# Varying a minibinder against Dictyostelium NEDD8-like protein 1

The target is NEDD8-like protein 1, a ubiquitin-like protein from Dictyostelium.

Target sequence, possibly a single domain of the protein: MLVKVSIHGQEYDLEVQPTDKIQEIKSKINELNGTPVEQIHPYIAGHAMKDGTTISDYPQIVEGSKIQVRVILKSQSDNSEKSEKSGKSEKDCILM

The site of interest spans strands and loops. The target's strands supply H41, Y43, K66, Q68, R70 and V71, while its loops supply I44 through A48, K50, P59, Q60 and I72 through S75.

The binder is a helical miniprotein of 89 residues, with this starting sequence: SSSSESEAEIYKLLDEFFEEVTDDFEKYIDNGLVTEDNLEEVIEKIIEKTLKDMKNKELIEKEFKKDPEIYKNIKETLKELYEEYKEKS

Predicted complex (target, then binder):
Amino acid sequence: MLVKVSIHGQEYDLEVQPTDKIQEIKSKINELNGTPVEQIHPYIAGHAMKDGTTISDYPQIVEGSKIQVRVILKSQSDNSEKSEKSGKSEKDCILM
Amino acid sequence: SSSSESEAEIYKLLDEFFEEVTDDFEKYIDNGLVTEDNLEEVIEKIIEKTLKDMKNKELIEKEFKKDPEIYKNIKETLKELYEEYKEKS
């Protein structure tokens, strides 16, 4: 099915399948304009489209739907939270 | 909902709202108006301002009540944009 992808106010047509994973959608966008996959954050009607899900997991997506893409320059999410810096994270606790 | 045309209209409005909020927030960052102390306040202020400028504000507010995840995702996106700005500077 054909959907639209909006990136910085420009629209692109994208052929997708209901079984396509969101990671595959990000790869297609990378092929379109060279945006690194880790910077691609797609949304449909205000819902974040998460890795590990498929197009069919978002009932808001139909033929001609517009997927909003936000490009966020986060090099890597904070997966390696406790790696360096001597790990003395006492006062800046996330529990706040 | 029941009406299919109404749902398509609200989805389009939400997409426009999300785009405007994000664009406005980037302007606040570029102008040095965002700090860790006022981050949440600025986010809520921009959301409120953008809603005021939308013609169908009541439809958007009604949708936020039906699906609170939409509002949450907007706030999370703006917080991530701020974190990237902080890392770059």

Every structure and outcome here comes from computation, and none reflects a measured affinity. Each variant is compared with the parent sequence, meaning the best design up to that point. At the outset, the binder cannot be placed on the target with confidence.

1. D15N turns an aspartate in the binder's first helix into its neutral amide counterpart. Because the starting design has no reliable placement, D15 has no assignable partners. The variant scores below the parent sequence and is dropped. Its placement is also uncertain, so contacts cannot explain the decrease.

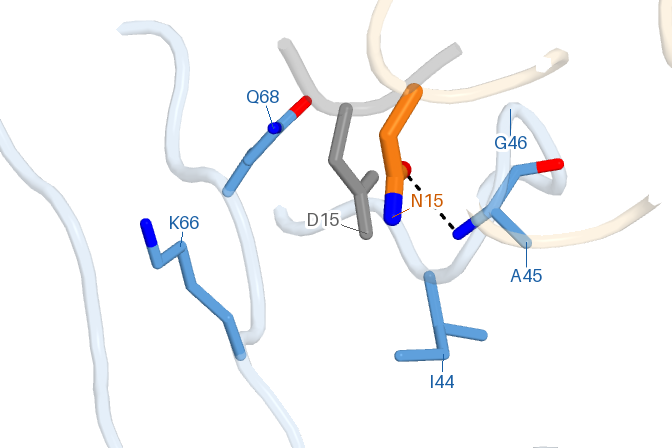
D15N is shown near target I44, A45, G46, K66 and Q68, with the old side chain gray, the new one orange and target residues blue. Here and below, any dashes link polar atoms that lie close in one sampled model; some don't hold up in repeat predictions, and the text doesn't count them.

2. E80Y exchanges a glutamate in the binder's fourth helix, also without known partners, for an aromatic tyrosine. Predicted affinity decreases, and E80 stays. The binder still has no dependable position from which to infer a reason.

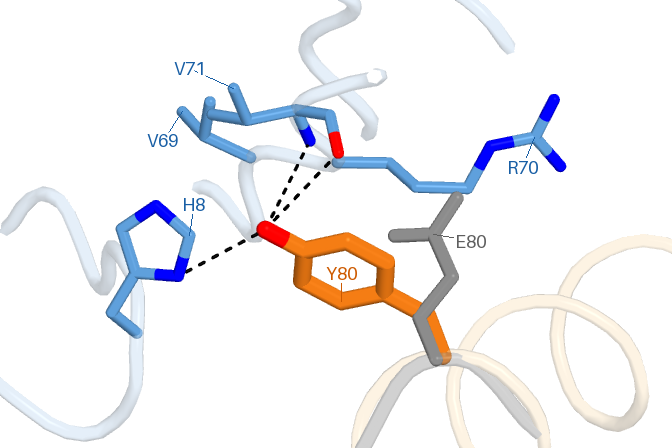
E80Y appears with target H8, V69, R70 and V71, the old binder superimposed on the new pose.

3. F18S replaces a large hydrophobic ring in helix 1 with a small polar side chain. What F18 touches is undefined at this stage. The result falls below the parent sequence, which is kept. S18 cannot be assigned contacts either, leaving the cause open.

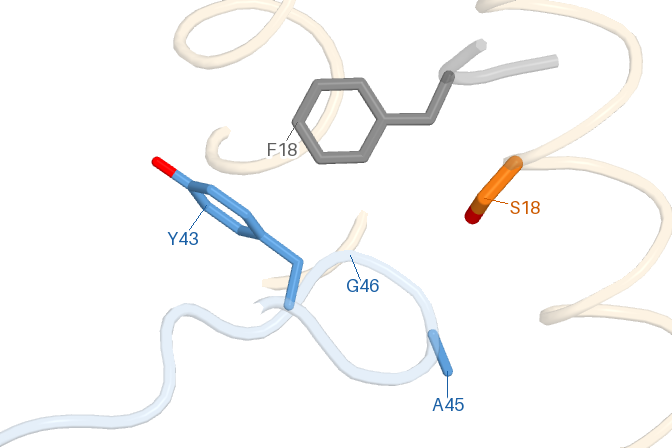
F18S is drawn beside target Y43, A45 and G46.

4. E84L puts leucine in place of a helix 4 glutamate that has no established contacts. Predicted affinity increases, and this variant becomes the parent sequence. The binder now takes a definite position, with L84 resting against target H41 and I72. A branched hydrocarbon probably suits the histidine ring and isoleucine better than a carboxylate, which is costly to remove from water.

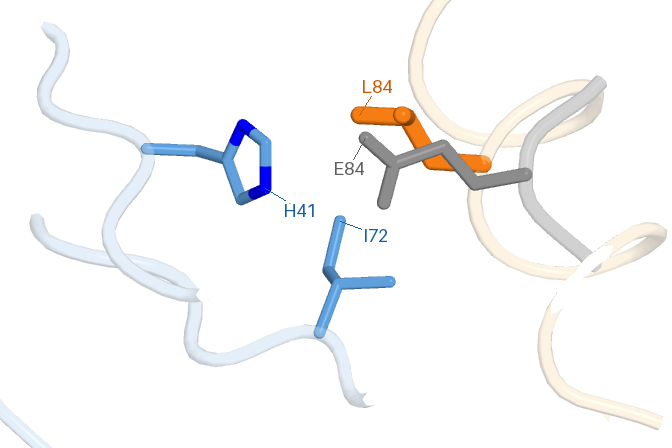
E84L is shown with target H41 and I72, the old binder overlaid on the new pose.

5. E19A shortens a helix 1 glutamate that forms a salt bridge with target K66 and lies against Q68. The variant scores about level with the parent sequence, so E19 is retained. Alanine loses the charge pair but still touches Q68. The salt bridge may add little net benefit, as is common when water competes for both charges.

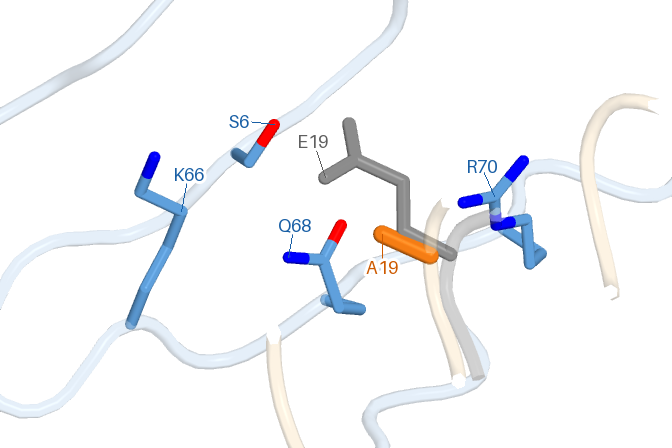
E19A is seen among target S6, K66, Q68 and R70.

6. E19N gives that same glutamate, the partner of target K66 and Q68, a shorter, neutral polar replacement. Predicted affinity decreases, and the variant is set aside. The binder's placement becomes uncertain. Lost charge alone is an unlikely explanation, since alanine is tolerated. Asparagine's weaker tendency to form a helix fits both results better.

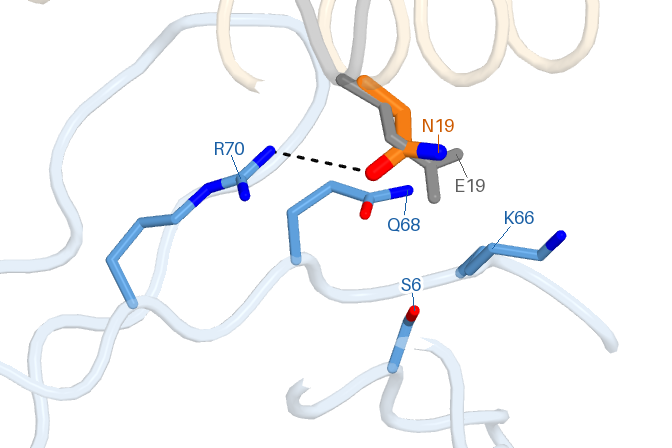
E19N is drawn with target S6, K66, Q68 and R70.

7. F18K introduces lysine where the binder's phenylalanine lies against target Y43, G46 and Q68. It scores far below the parent sequence and is discarded. No reliable arrangement of the complex remains. A flexible, charged chain is probably a poor substitute for a flat ring covering a tyrosine and the exposed backbone of a glycine.

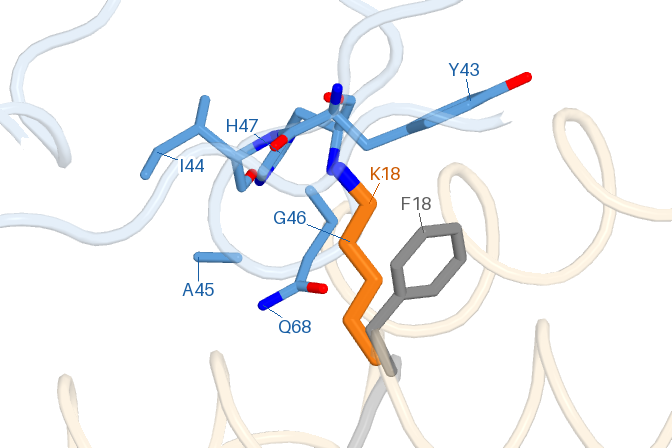
F18K, superimposed on the earlier pose, is shown with target Y43 through H47 and Q68.

8. L81M changes a helix 4 leucine that contacts target Y43, R70 and I72 to methionine. Predicted affinity decreases sharply, so L81 stays. The variant cannot be positioned with confidence. Both side chains are hydrophobic, which suggests that leucine's compact, branched shape matters here, either against the target or within the binder's own fold.

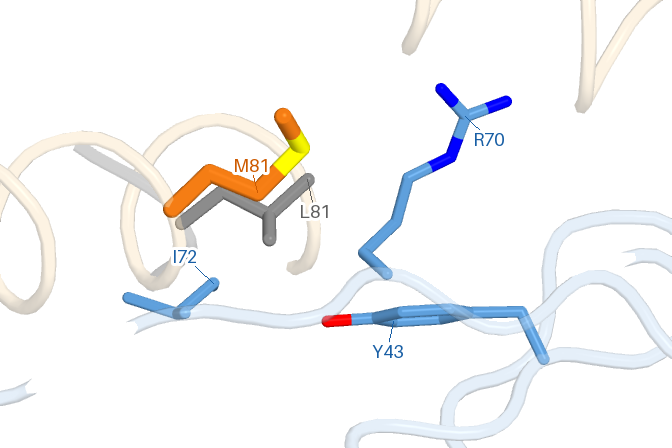
L81M is overlaid on the earlier pose beside target Y43, R70 and I72.

9. E87S alters a glutamate near the end of helix 4 whose backbone hydrogen-bonds to target S75. Predicted affinity is essentially unchanged, and the parent sequence stands. Serine only grazes target K74 and S75, while binder T77 gains a contact with target G46. These changes may offset each other, or position 87 may simply contribute little.

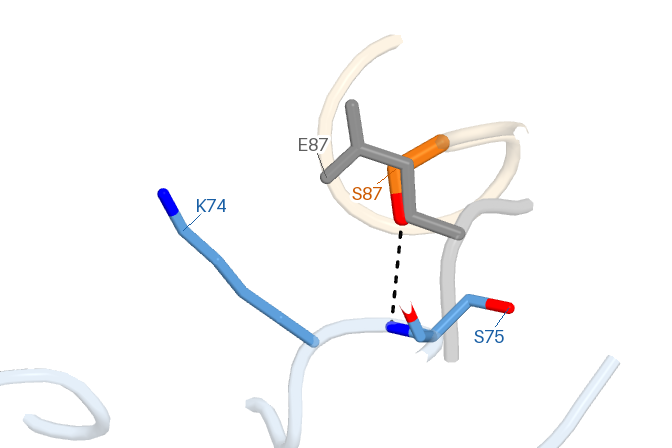
E87S appears next to target K74 and S75.

10. L81K places a positive charge at the leucine that meets target Y43, R70 and I72. This variant scores far below the parent sequence and is not kept. Its position on the target is unresolved. Lysine could be repelled by R70, but the neutral methionine also fares badly, so loss of leucine's fit is the simpler shared explanation.

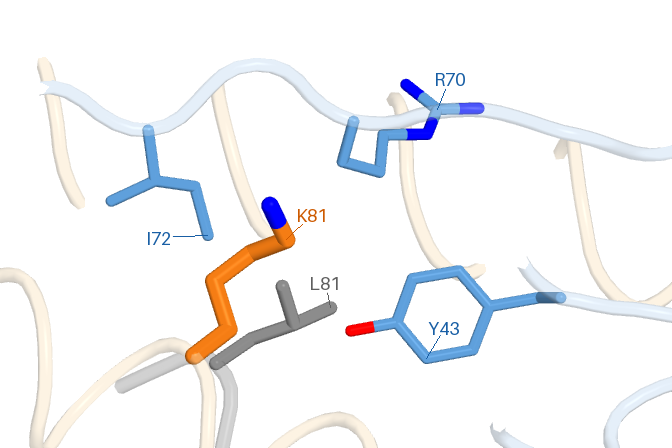
L81K is set on the earlier pose with target Y43, R70 and I72.

11. D15F substitutes an aromatic ring for the aspartate, which now hydrogen-bonds to the backbone of target A45. Predicted affinity decreases, leaving the parent sequence as it is. The binder shifts, with F15 against target S6, K66 and Q68, and binder T22 gains a hydrogen bond to target R70. Meanwhile, binder L14 leaves target A45, binder I74 leaves target G46, and the salt bridge from E19 to target K66 breaks. The ring's new contacts apparently do not repay these losses and the missing bond to A45.

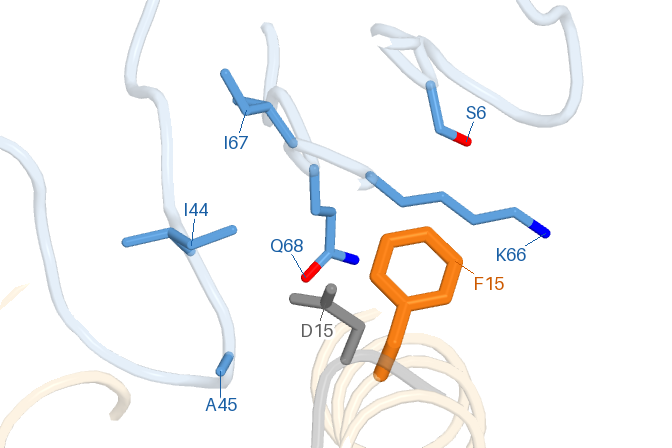
D15F is shown among target S6, I44, A45, K66, I67 and Q68.

12. K88Y replaces a lysine at the end of helix 4, in contact with target L73, with tyrosine. The variant scores about the same as the parent sequence and is not carried forward. Y88 spreads across target I72, L73, K74 and S75, and binder E26 picks up a contact with target R70. Broader contact with this loop evidently need not improve the prediction.

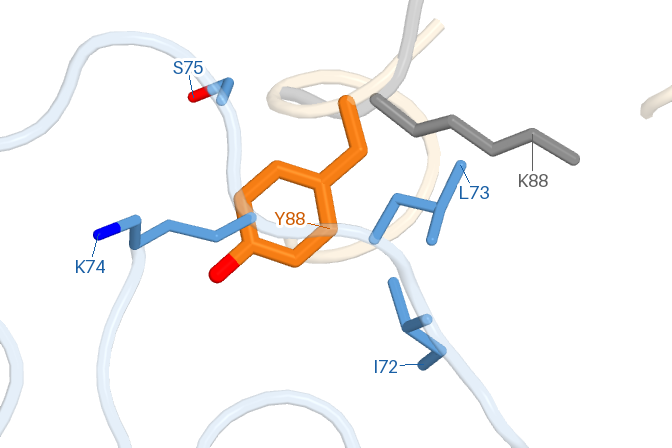
K88Y is drawn with target I72 through S75, the old binder superimposed on the new pose.

13. L84F enlarges the binder leucine that sits against target H41 and I72. A large decrease in predicted affinity follows, and L84 is retained. The binder no longer has a well-defined placement. Since leucine outperforms both glutamate and phenylalanine, the position seems to need a nonpolar group of limited size, and a rigid ring may crowd it.

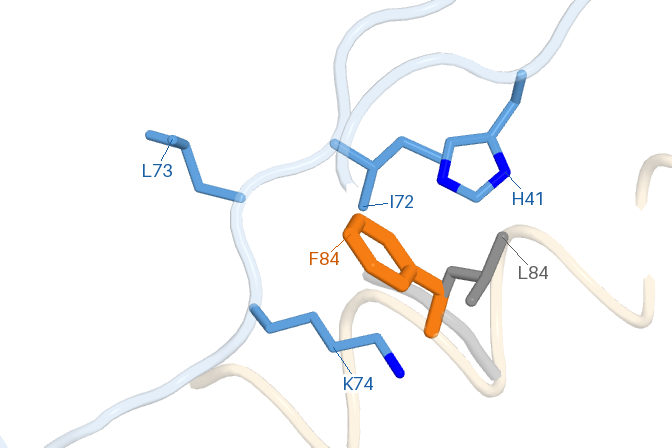
L84F, overlaid on the earlier pose, appears with target H41, I72, L73 and K74.

14. K88A trims the lysine touching target L73 to a methyl side chain. The variant scores above the parent sequence and takes its place, carrying E84L/K88A. A88 only brushes target I72, L73 and S75, while binder F18 loses target Q68 and binder I74 loses target G46. The contacts do not explain the gain. Tyrosine also removes the charge without benefit, so alanine's small size or preference for helices may be what counts.

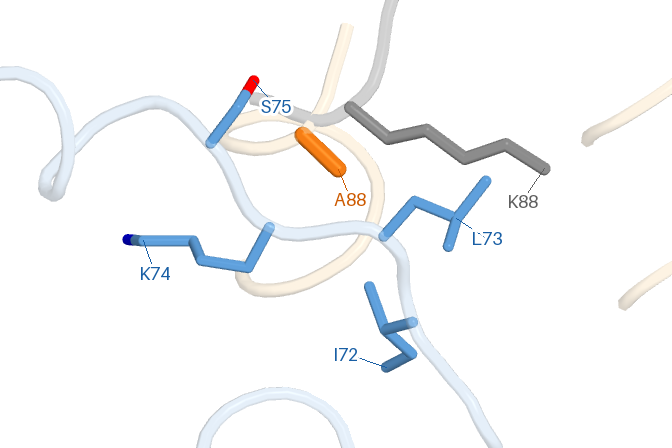
K88A is seen beside target I72, L73, K74 and S75.

15. D15N is made again, now in a parent sequence where D15 hydrogen-bonds to the backbone of target A45. Predicted affinity increases, and the parent sequence becomes D15N/E84L/K88A. N15 hydrogen-bonds to the backbones of target A45 and K66, rests against A45 and also hydrogen-bonds to Q68. Elsewhere, binder N73 loses its hydrogen bond to target H47, and binder L81 loses contact with target R70. An amide can both donate and accept hydrogen bonds, which probably lets it link these polar groups. The same replacement scores below the starting design in variant 1, suggesting that it helps only once the binder is seated.

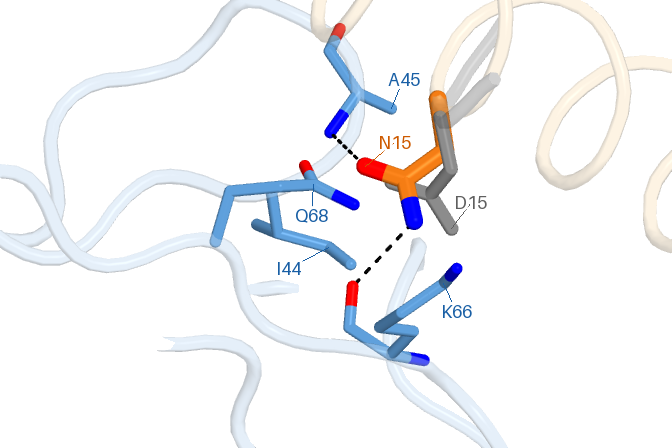
D15N is shown with target I44, A45, K66 and Q68.

16. F18L exchanges the binder ring lying on target Y43 and G46 for a smaller aliphatic side chain. The result is far below the parent sequence, so F18 stays. Confidence in the placement is lost. Taken with serine and lysine, leucine suggests that hydrophobicity alone is insufficient and that the ring's size or flatness matters.

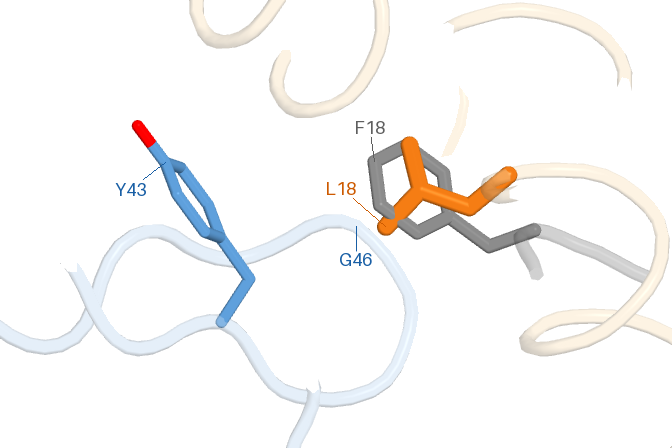
F18L is superimposed on the earlier pose next to target Y43 and G46.

17. T22A removes the hydroxyl and branching of a helix 1 threonine that leans on target R70. Predicted affinity increases, and the replacement is kept. A22 makes only slight contact with R70. Alanine may stabilize the helix better than a β-branched threonine, or leave the arginine more room to meet the binder's nearby acidic residues, but the contacts do not establish either cause.

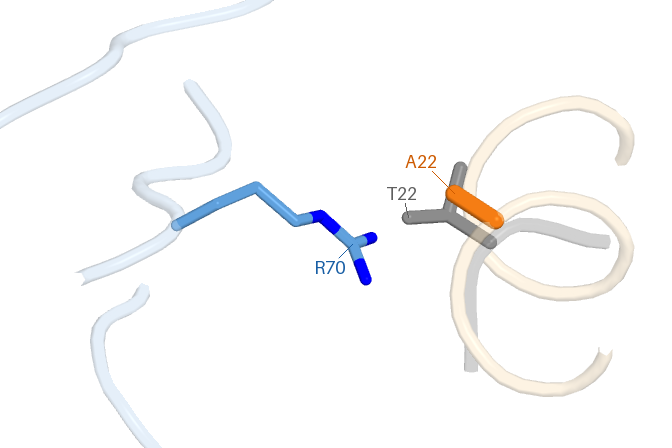
T22A is drawn beside target R70.

The best design overall is variant 17, D15N/T22A/E84L/K88A, which scores far above the starting design and has a confidently predicted interface.

Final sequence: SSSSESEAEIYKLLNEFFEEVADDFEKYIDNGLVTEDNLEEVIEKIIEKTLKDMKNKELIEKEFKKDPEIYKNIKETLKELYELYKEAS

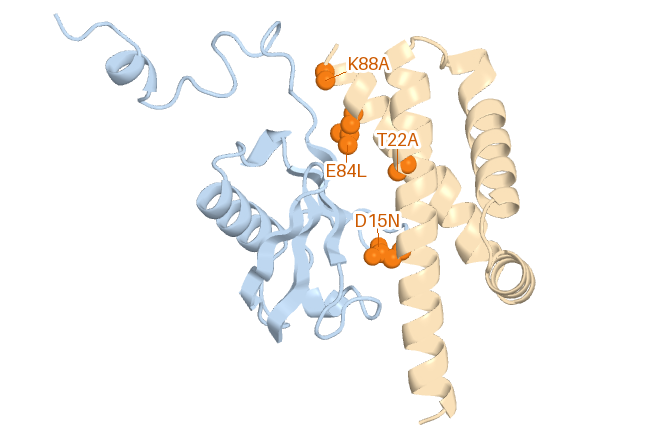
The whole final complex shows the target in pale blue and the binder in pale orange, with side chains that differ from the start as orange spheres.

For this target, the predictions favor a binder that presents closely fitted hydrophobic side chains from helices 1 and 4. They prefer phenylalanine at 18, over target Y43 and G46, and leucine at 84, against target H41 and I72. Leucine is also preferred at 81, although it is not among the final design's main contacts. Charged residues at these positions are disfavored, and so are the seemingly mild replacements F18L, L81M and L84F.

Around that center, the predictions favor an amide at binder position 15, reaching target A45, K66 and Q68, over an acid or a bulky ring. They favor alanine at 22 and 88, even though it touches the target only lightly. Position 19 accepts glutamate or alanine but disfavors asparagine, and position 87 tolerates serine.

The modelled interface also pairs binder acids with target bases: E19 with K66, D23 and E26 with R70, and E80 with K50. Binder Y11, N73 and Y85 touch target Q60, H47 and I72, respectively, while binder T77 lies against target Y43 and G46 and hydrogen-bonds to the G46 backbone. Of these, only E19 is varied in a seated binder, so the individual value of the others is unknown. Overall, the predictions favor securing the hydrophobic fit, adding hydrogen bonds that match it, and avoiding extra bulk that merely enlarges the contact.